The target is a DUF3263 domain-containing protein from Gordonia, possibly just one domain of it, and the binder is a nanobody. All structures and outcomes here come from computation, with no affinity ever measured.

Target sequence: MNDATELVAYAESWYRYGGGDPDDILVRFGLTEVAYFTRLREALSTDTTLDPAVRDAIDEVASRRIDAGPGHAMPA

Starting nanobody: QVQLVESGGGLVQAGGSLRLSCAASGSIFGILGMGWYRQAPGKQRELVAAIMSDGDTPYADSVKGRFTISRDNAKNTVYLQMNSLKPGDTAVYYCNLFQEVRGRFYSYWGQGTQVTVSS

Predicted complex (target, then binder):
Amino acid sequence: MNDATELVAYAESWYRYGGGDPDDILVRFGLTEVAYFTRLREALSTDTTLDPAVRDAIDEVASRRIDAGPGHAMPA
Amino acid sequence: QVQLVESGGGLVQAGGSLRLSCAASGSIFGILGMGWYRQAPGKQRELVAAIMSDGDTPYADSVKGRFTISRDNAKNTVYLQMNSLKPGDTAVYYCNLFQEVRGRFYSYWGQGTQVTVSS
Repeated sequence: MNDATELVAYAESWYRYGGGDPDDILVRFGLTEVAYFTRLREALSTDTTLDPAVRDAIDEVASRRIDAGPGHAMPA
Repeated sequence: QVQLVESGGGLVQAGGSLRLSCAASGSIFGILGMGWYRQAPGKQRELVAAIMSDGDTPYADSVKGRFTISRDNAKNTVYLQMNSLKPGDTAVYYCNLFQEVRGRFYSYWGQGTQVTVSS
């Protein structure tokens, strides 16, 4: 369903902007925020096409999104 | 808190134009991106256009060349100029703002504005 290449391509577009809006991620991939970034980190671990600095930046953003906790709820 | 107020929707004939506006107010700190999504009946919400913190402007392939997003920094307002409208552009258009505050990520949505393109 979700090709690892597609997860990485999306991250290349959005990592400079916090990694992507969680609603956009849900629509595009059918994945929750945490699920997307978890699978992204898995895809990065085997990726050989990215500049290492970019791969590290993407991984750092993914780690931050995972660590921020389940469900980045919209502020009341 | 952040509030987004959309305006400019309505009924227009195919080939016509509309300009949507979205004014942001409230606790705005580190905007990562601001723009427009749309949702037609029975379809998933999709990104239409956004303007990012570095000025980059991604567009959906289906609207490239017809829609233009712009920002008025003095008013915290983004605009979507929609030209050469087609019946397939009929949808509710939602303004979106994505920001980071102290390591947390927040997504805000407007109430939506209806755009109807008649053939």

Numbering runs sequentially along each chain, without an antibody scheme. The nanobody's Leu32 (CDR1), Met52 and Asp54 (CDR2) gather around target Tyr17, while Met52 and framework Leu47 meet target Trp14. CDR3 lies across the target's Gly18 to Pro22 stretch and reaches its Arg64 and Arg65. Framework Trp109, Tyr37 and Gln44 rest on target Asp23, Asp24 and Val27, respectively. Substitutions are always in the nanobody, each made on the running best and judged against it.

The first round tries Ser107Glu in CDR3, where the serine hydrogen-bonds to target Asp21. What happens?

Result: Predicted affinity falls sharply, and the model finds no reliable pose. A longer, negative side chain probably clashes with this acidic patch.

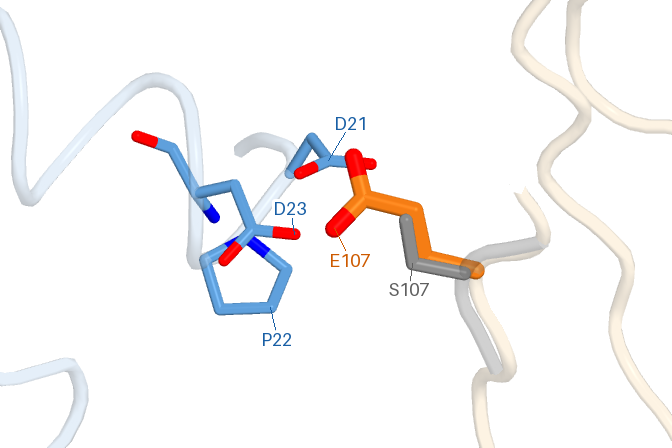
Ser107Glu laid onto the earlier pose near target Asp21, Pro22 and Asp23, with the old side chain gray, the new one orange and target residues blue. Throughout, dashed lines are the polar contacts of just the one model drawn; the discussion ignores those that don't recur across predictions.

Gly33 in CDR1 has no lasting contact with the target. What does Gly33Tyr do?

Result: The variant is a better predicted binder and becomes the running best. Tyr33 packs against target Trp14 and hydrogen-bonds to the backbone of target Asp21, while nanobody Tyr108 gains contact with target Ala73. The ring likely fills vacant space.

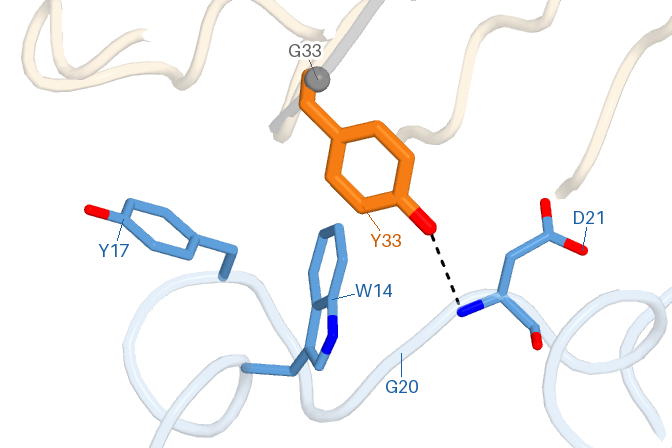
Gly33Tyr with target Trp14, Tyr17, Gly20 and Asp21.

Asp54 in CDR2 touches target Tyr17 and hydrogen-bonds to it. How does Asp54Phe fare?

Result: This design is expected to be a much weaker binder. Phe54 only grazes target Arg16 and Tyr17, and a new salt bridge from nanobody Asp56 to that arginine does not compensate. The ring apparently gives up a polar contact without finding a place to pack.

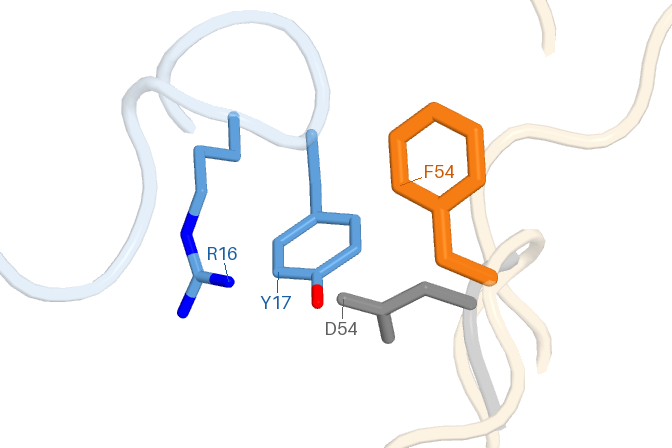
Asp54Phe beside target Arg16 and Tyr17.

Leu32 rests on target Tyr17, and Tyr108 in CDR3 on target Ala73 and Met74. What comes of Leu32Pro with Tyr108Asp?

Result: There is a large drop in predicted affinity, with no dependable pose. Proline may distort CDR1, and aspartate may suit the nonpolar patch poorly, but their effects cannot be separated.

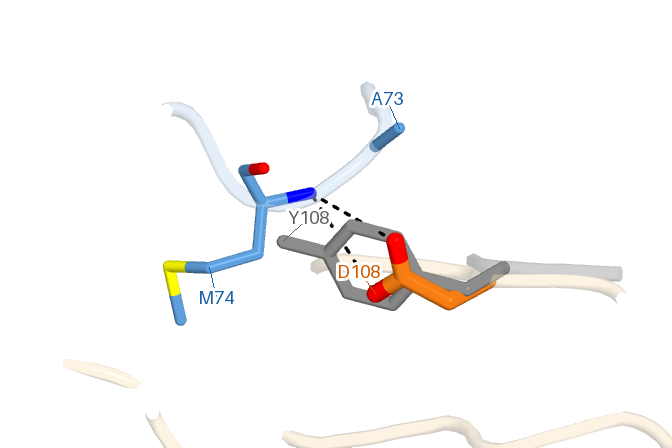
Tyr108Asp near target Ala73 and Met74.

Neither Ala50 nor Pro58 in CDR2 keeps in contact with the target. What if Ala50Leu and Pro58Lys come together?

Result: Predicted affinity rises, and both substitutions are carried forward. Both new residues pack against target Trp14 and Tyr17, and Lys58 hydrogen-bonds to target Ser13, including its backbone. Longer side chains seem to cover the aromatic pair better, even though nanobody Leu32 and Asp54 lose contacts with Tyr17, and Met52 with Trp14. This round cannot divide the credit.

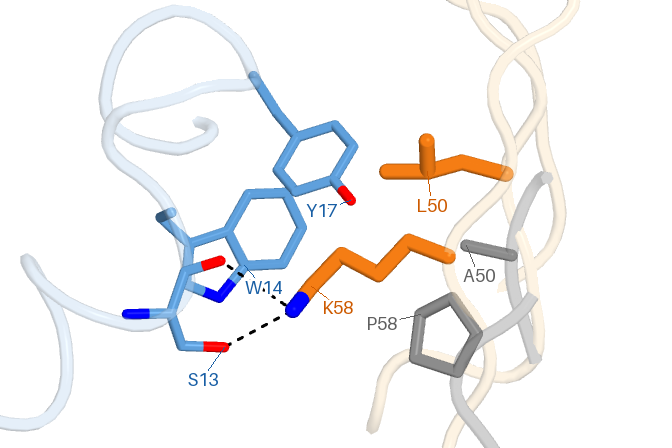
Pro58Lys and Ala50Leu with target Ser13, Trp14 and Tyr17.

Lys58 now engages target Ser13, Trp14 and Tyr17, while Tyr108 just brushes target Met74. How do Lys58Arg and Tyr108Phe compare?

Result: The pair makes a poorer predicted binder. Arg58 keeps the bonds to Ser13 but loses the aromatic packing and sits near the like charge of target Arg16. Several neighboring contacts rearrange, while Phe108 still brushes Met74. The arginine is the likelier cause, though it is not tested alone.

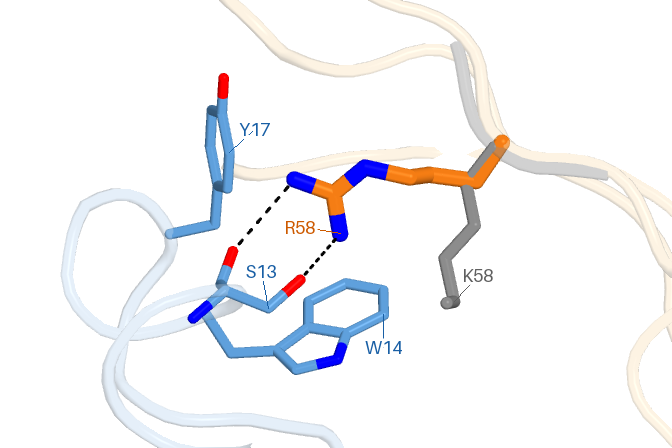
Lys58Arg near target Ser13, Trp14 and Tyr17, with the old binder laid onto the new pose.

Phe98 in CDR3 lies against target Gly20, Asp21, Pro22 and Arg65. What is the effect of Phe98Leu?

Result: The variant is expected to be a stronger binder and takes over as the running best. Leu98 packs only against target Asp21, and nanobody Phe105 leaves target Ala68. These losses do not explain the gain; perhaps a smaller side chain lets CDR3 settle more comfortably.

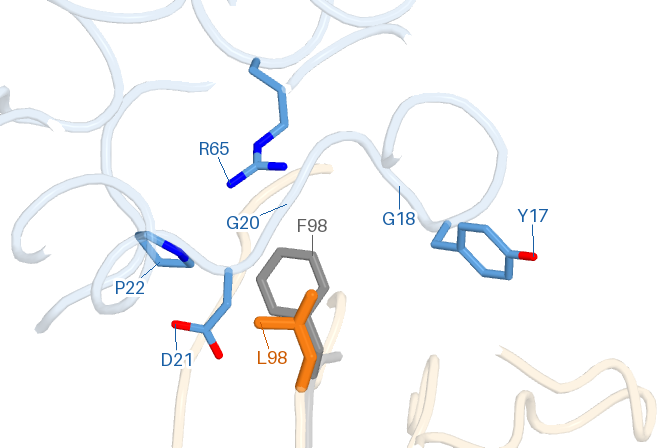
Phe98Leu with target Tyr17, Gly18, Gly20, Asp21, Pro22 and Arg65.

Lys58 hydrogen-bonds to target Ser13 and lies along target Trp14 and Tyr17. Where does Lys58Ile lead?

Result: Predicted affinity falls steeply. Ile58 still touches both rings but cannot hydrogen-bond to Ser13, and nanobody Leu50 slips off Tyr17. Together with the arginine variant, this suggests that position 58 needs both packing and a polar tip.

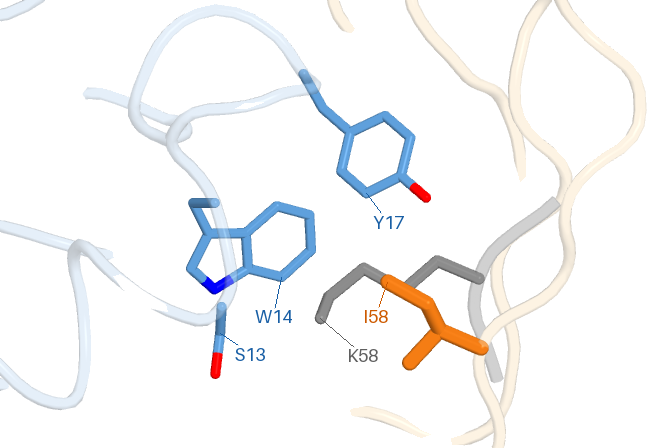
Lys58Ile beside target Ser13, Trp14 and Tyr17.

Leu50 sits against target Trp14 and Tyr17, and Leu98 against target Asp21. What follows from Leu50Phe plus Leu98Ser?

Result: This is a far poorer predicted binder. Phe50 holds no consistent contact, Ser98 hardly reaches Asp21, and nanobody Ser107 loses its packing on target Pro22. The ring may be too bulky and the serine too small; either could be responsible.

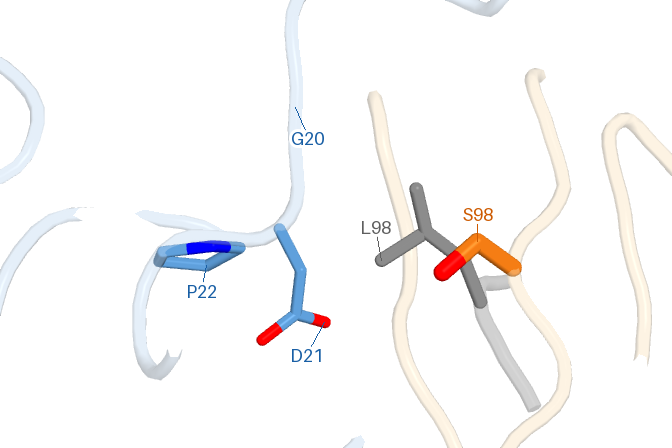
Leu98Ser near target Gly20, Asp21 and Pro22.

Asp56 in CDR2 only skims target Tyr17. Does Asp56Gly make a difference?

Result: Predicted affinity is essentially unchanged, and the running best keeps its aspartate. Gly56 has no regular target contact, so the side chain probably contributes little.

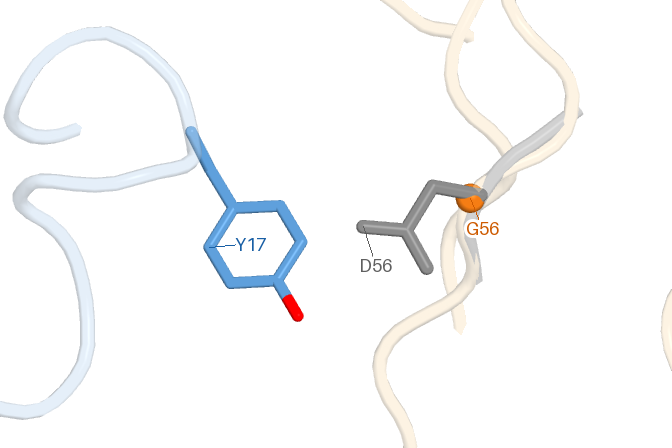
Asp56Gly near target Tyr17.

In CDR3, Arg104 packs against target Ala68 and hydrogen-bonds to its backbone, while Ser107 bonds to target Asp21 and Asp23 and touches Pro22. What about Arg104Leu with Ser107His?

Result: The design is expected to bind far more weakly, and its pose is uncertain. Leucine lacks arginine's hydrogen-bonding tip, and histidine may crowd the serine's niche. Crowding would fit the earlier glutamate result, but neither substitution is isolated here.

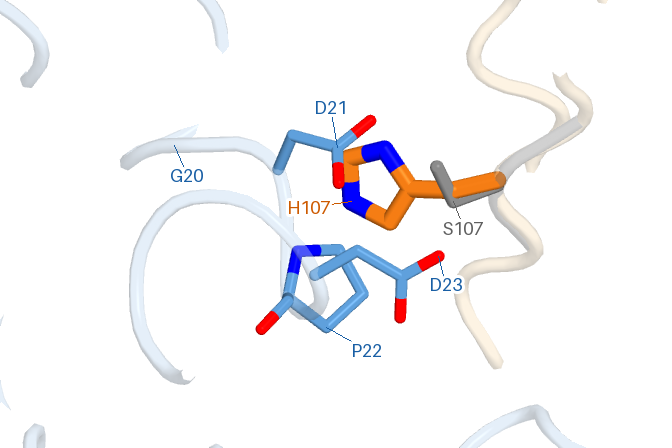
Ser107His laid onto the earlier pose near target Gly20, Asp21, Pro22 and Asp23.

Leu98 contacts target Asp21, and Tyr106 in CDR3 rests on target Gly71 and His72. How does Leu98Phe with Tyr106Phe turn out?

Result: Predicted affinity falls. Phe98 spreads over target Gly20, Asp21 and Pro22, but Phe106 makes only glancing contacts, and nanobody Arg104 loses its bond to target Ala68. The decline fits the earlier preference for leucine at 98, leaving the role of the tyrosine hydroxyl unsettled.

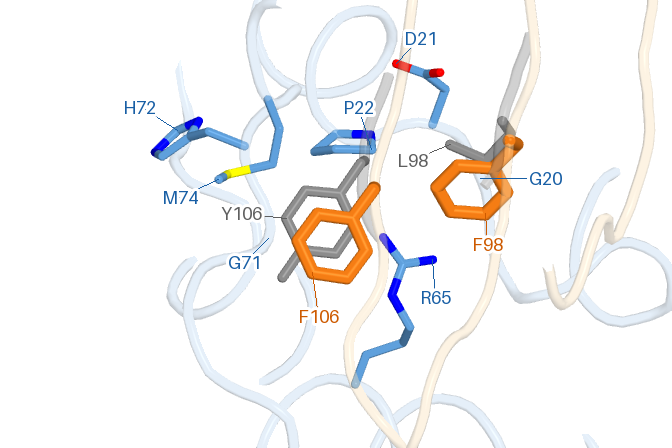
Leu98Phe and Tyr106Phe with target Gly20, Asp21, Pro22, Arg65, Gly71, His72 and Met74.

Phe105 in CDR3 leans on target Arg65. What does Phe105Tyr bring?

Result: Predicted binding stays about level, so phenylalanine remains. Tyr105 leans on the same arginine, suggesting that the ring makes the contact and the hydroxyl adds little.

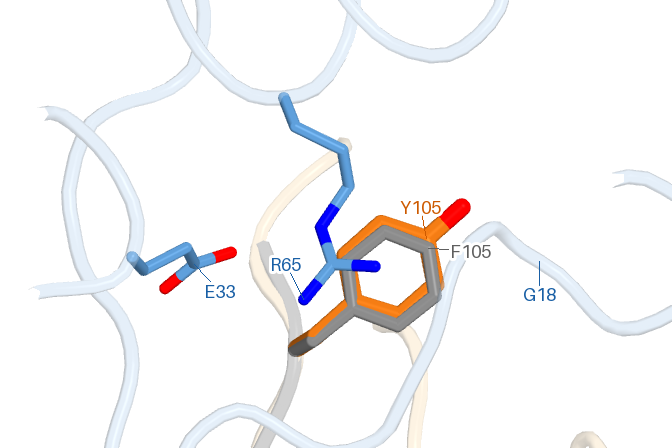
Phe105Tyr with target Gly18, Glu33 and Arg65.

Asn96 in CDR3 hydrogen-bonds to target Asp21. How does the interface respond to Asn96Glu?

Result: The variant is a much poorer predicted binder. Glu96 presses against Asp21 without the hydrogen bond, and nanobody Ser107 loses contact with target Pro22. Repulsion between neighboring carboxylates is the likely reason.

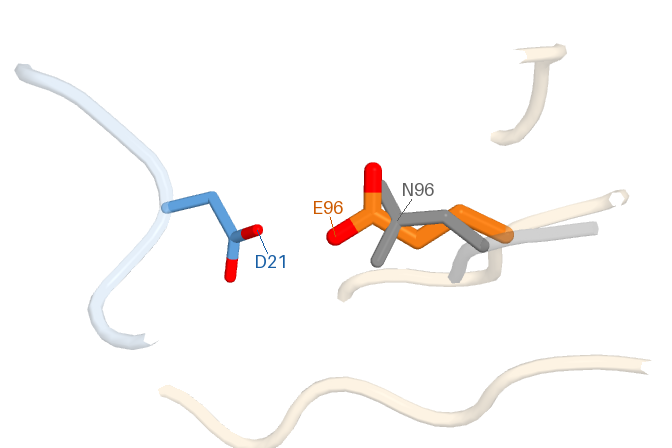
Asn96Glu beside target Asp21.

Leu98 packs against target Asp21. What happens with Leu98Gly?

Result: A weaker binder is expected. Gly98 makes no stable contact, and the shift spreads: nanobody Leu47, Leu50 and Lys58 lose contacts, while Leu32, Met52 and Asp54 regain earlier ones. Position 98 seems to favor intermediate bulk, with leucine ahead of both glycine and phenylalanine.

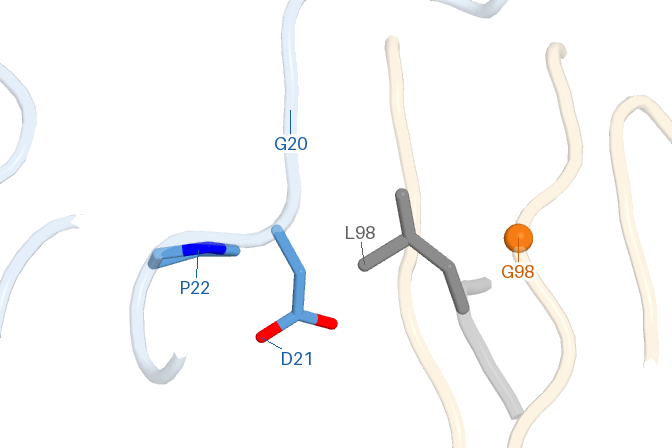
Leu98Gly near target Gly20, Asp21 and Pro22.

Leu32 now lies only lightly against target Tyr17 and Gly18. What does Leu32Val change?

Result: Predicted affinity holds roughly steady, and leucine stays. Val32 still grazes Tyr17, so this position appears peripheral in the current pose.

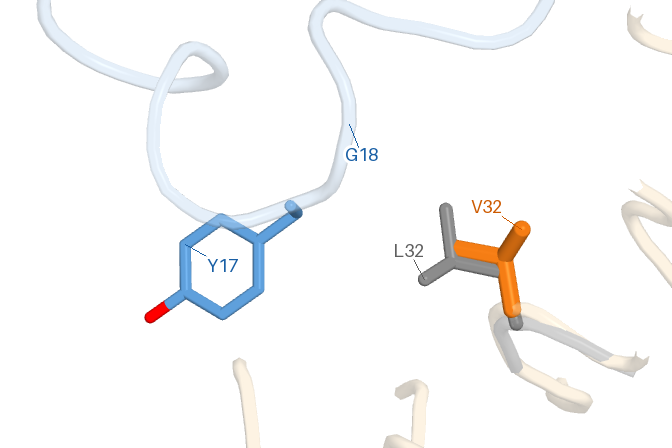
Leu32Val near target Tyr17 and Gly18.

The best design overall carries Gly33Tyr, Ala50Leu, Pro58Lys and Phe98Leu. It is a far better predicted binder than the starting nanobody, and its interface is modelled with confidence.

Final sequence: QVQLVESGGGLVQAGGSLRLSCAASGSIFGILYMGWYRQAPGKQRELVALIMSDGDTKYADSVKGRFTISRDNAKNTVYLQMNSLKPGDTAVYYCNLLQEVRGRFYSYWGQGTQVTVSS

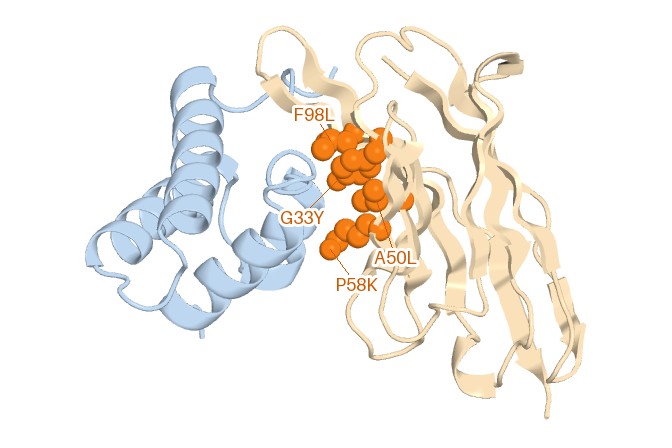
The whole final complex, with the target pale blue, the nanobody pale orange and side chains that differ from the start as orange spheres.

What does this target want from a binder?

The predictions favor close packing around target Trp14 and Tyr17, supplied by nanobody Tyr33, Leu47, Leu50 and Met52. Lysine suits position 58, apparently because its long chain covers those rings while its tip bonds to target Ser13.

At target Asp21 and Asp23, they favor neutral hydrogen-bond donors, namely nanobody Asn96, Ser107 and Trp109, with a medium-sized nonpolar residue at 98. Farther along CDR3, either phenylalanine or tyrosine at 105 can lie on target Arg65. Nanobody Arg104 and Tyr106 extend the interface to target Ala68, Gly71 and His72, though neither is tested alone. Positions 32 and 56 tolerate the smaller valine and glycine, respectively.

The predictions argue against negative charge at nanobody positions 96 and 107, phenylalanine at 54, a purely nonpolar residue at 58, and either too much or too little bulk at 98.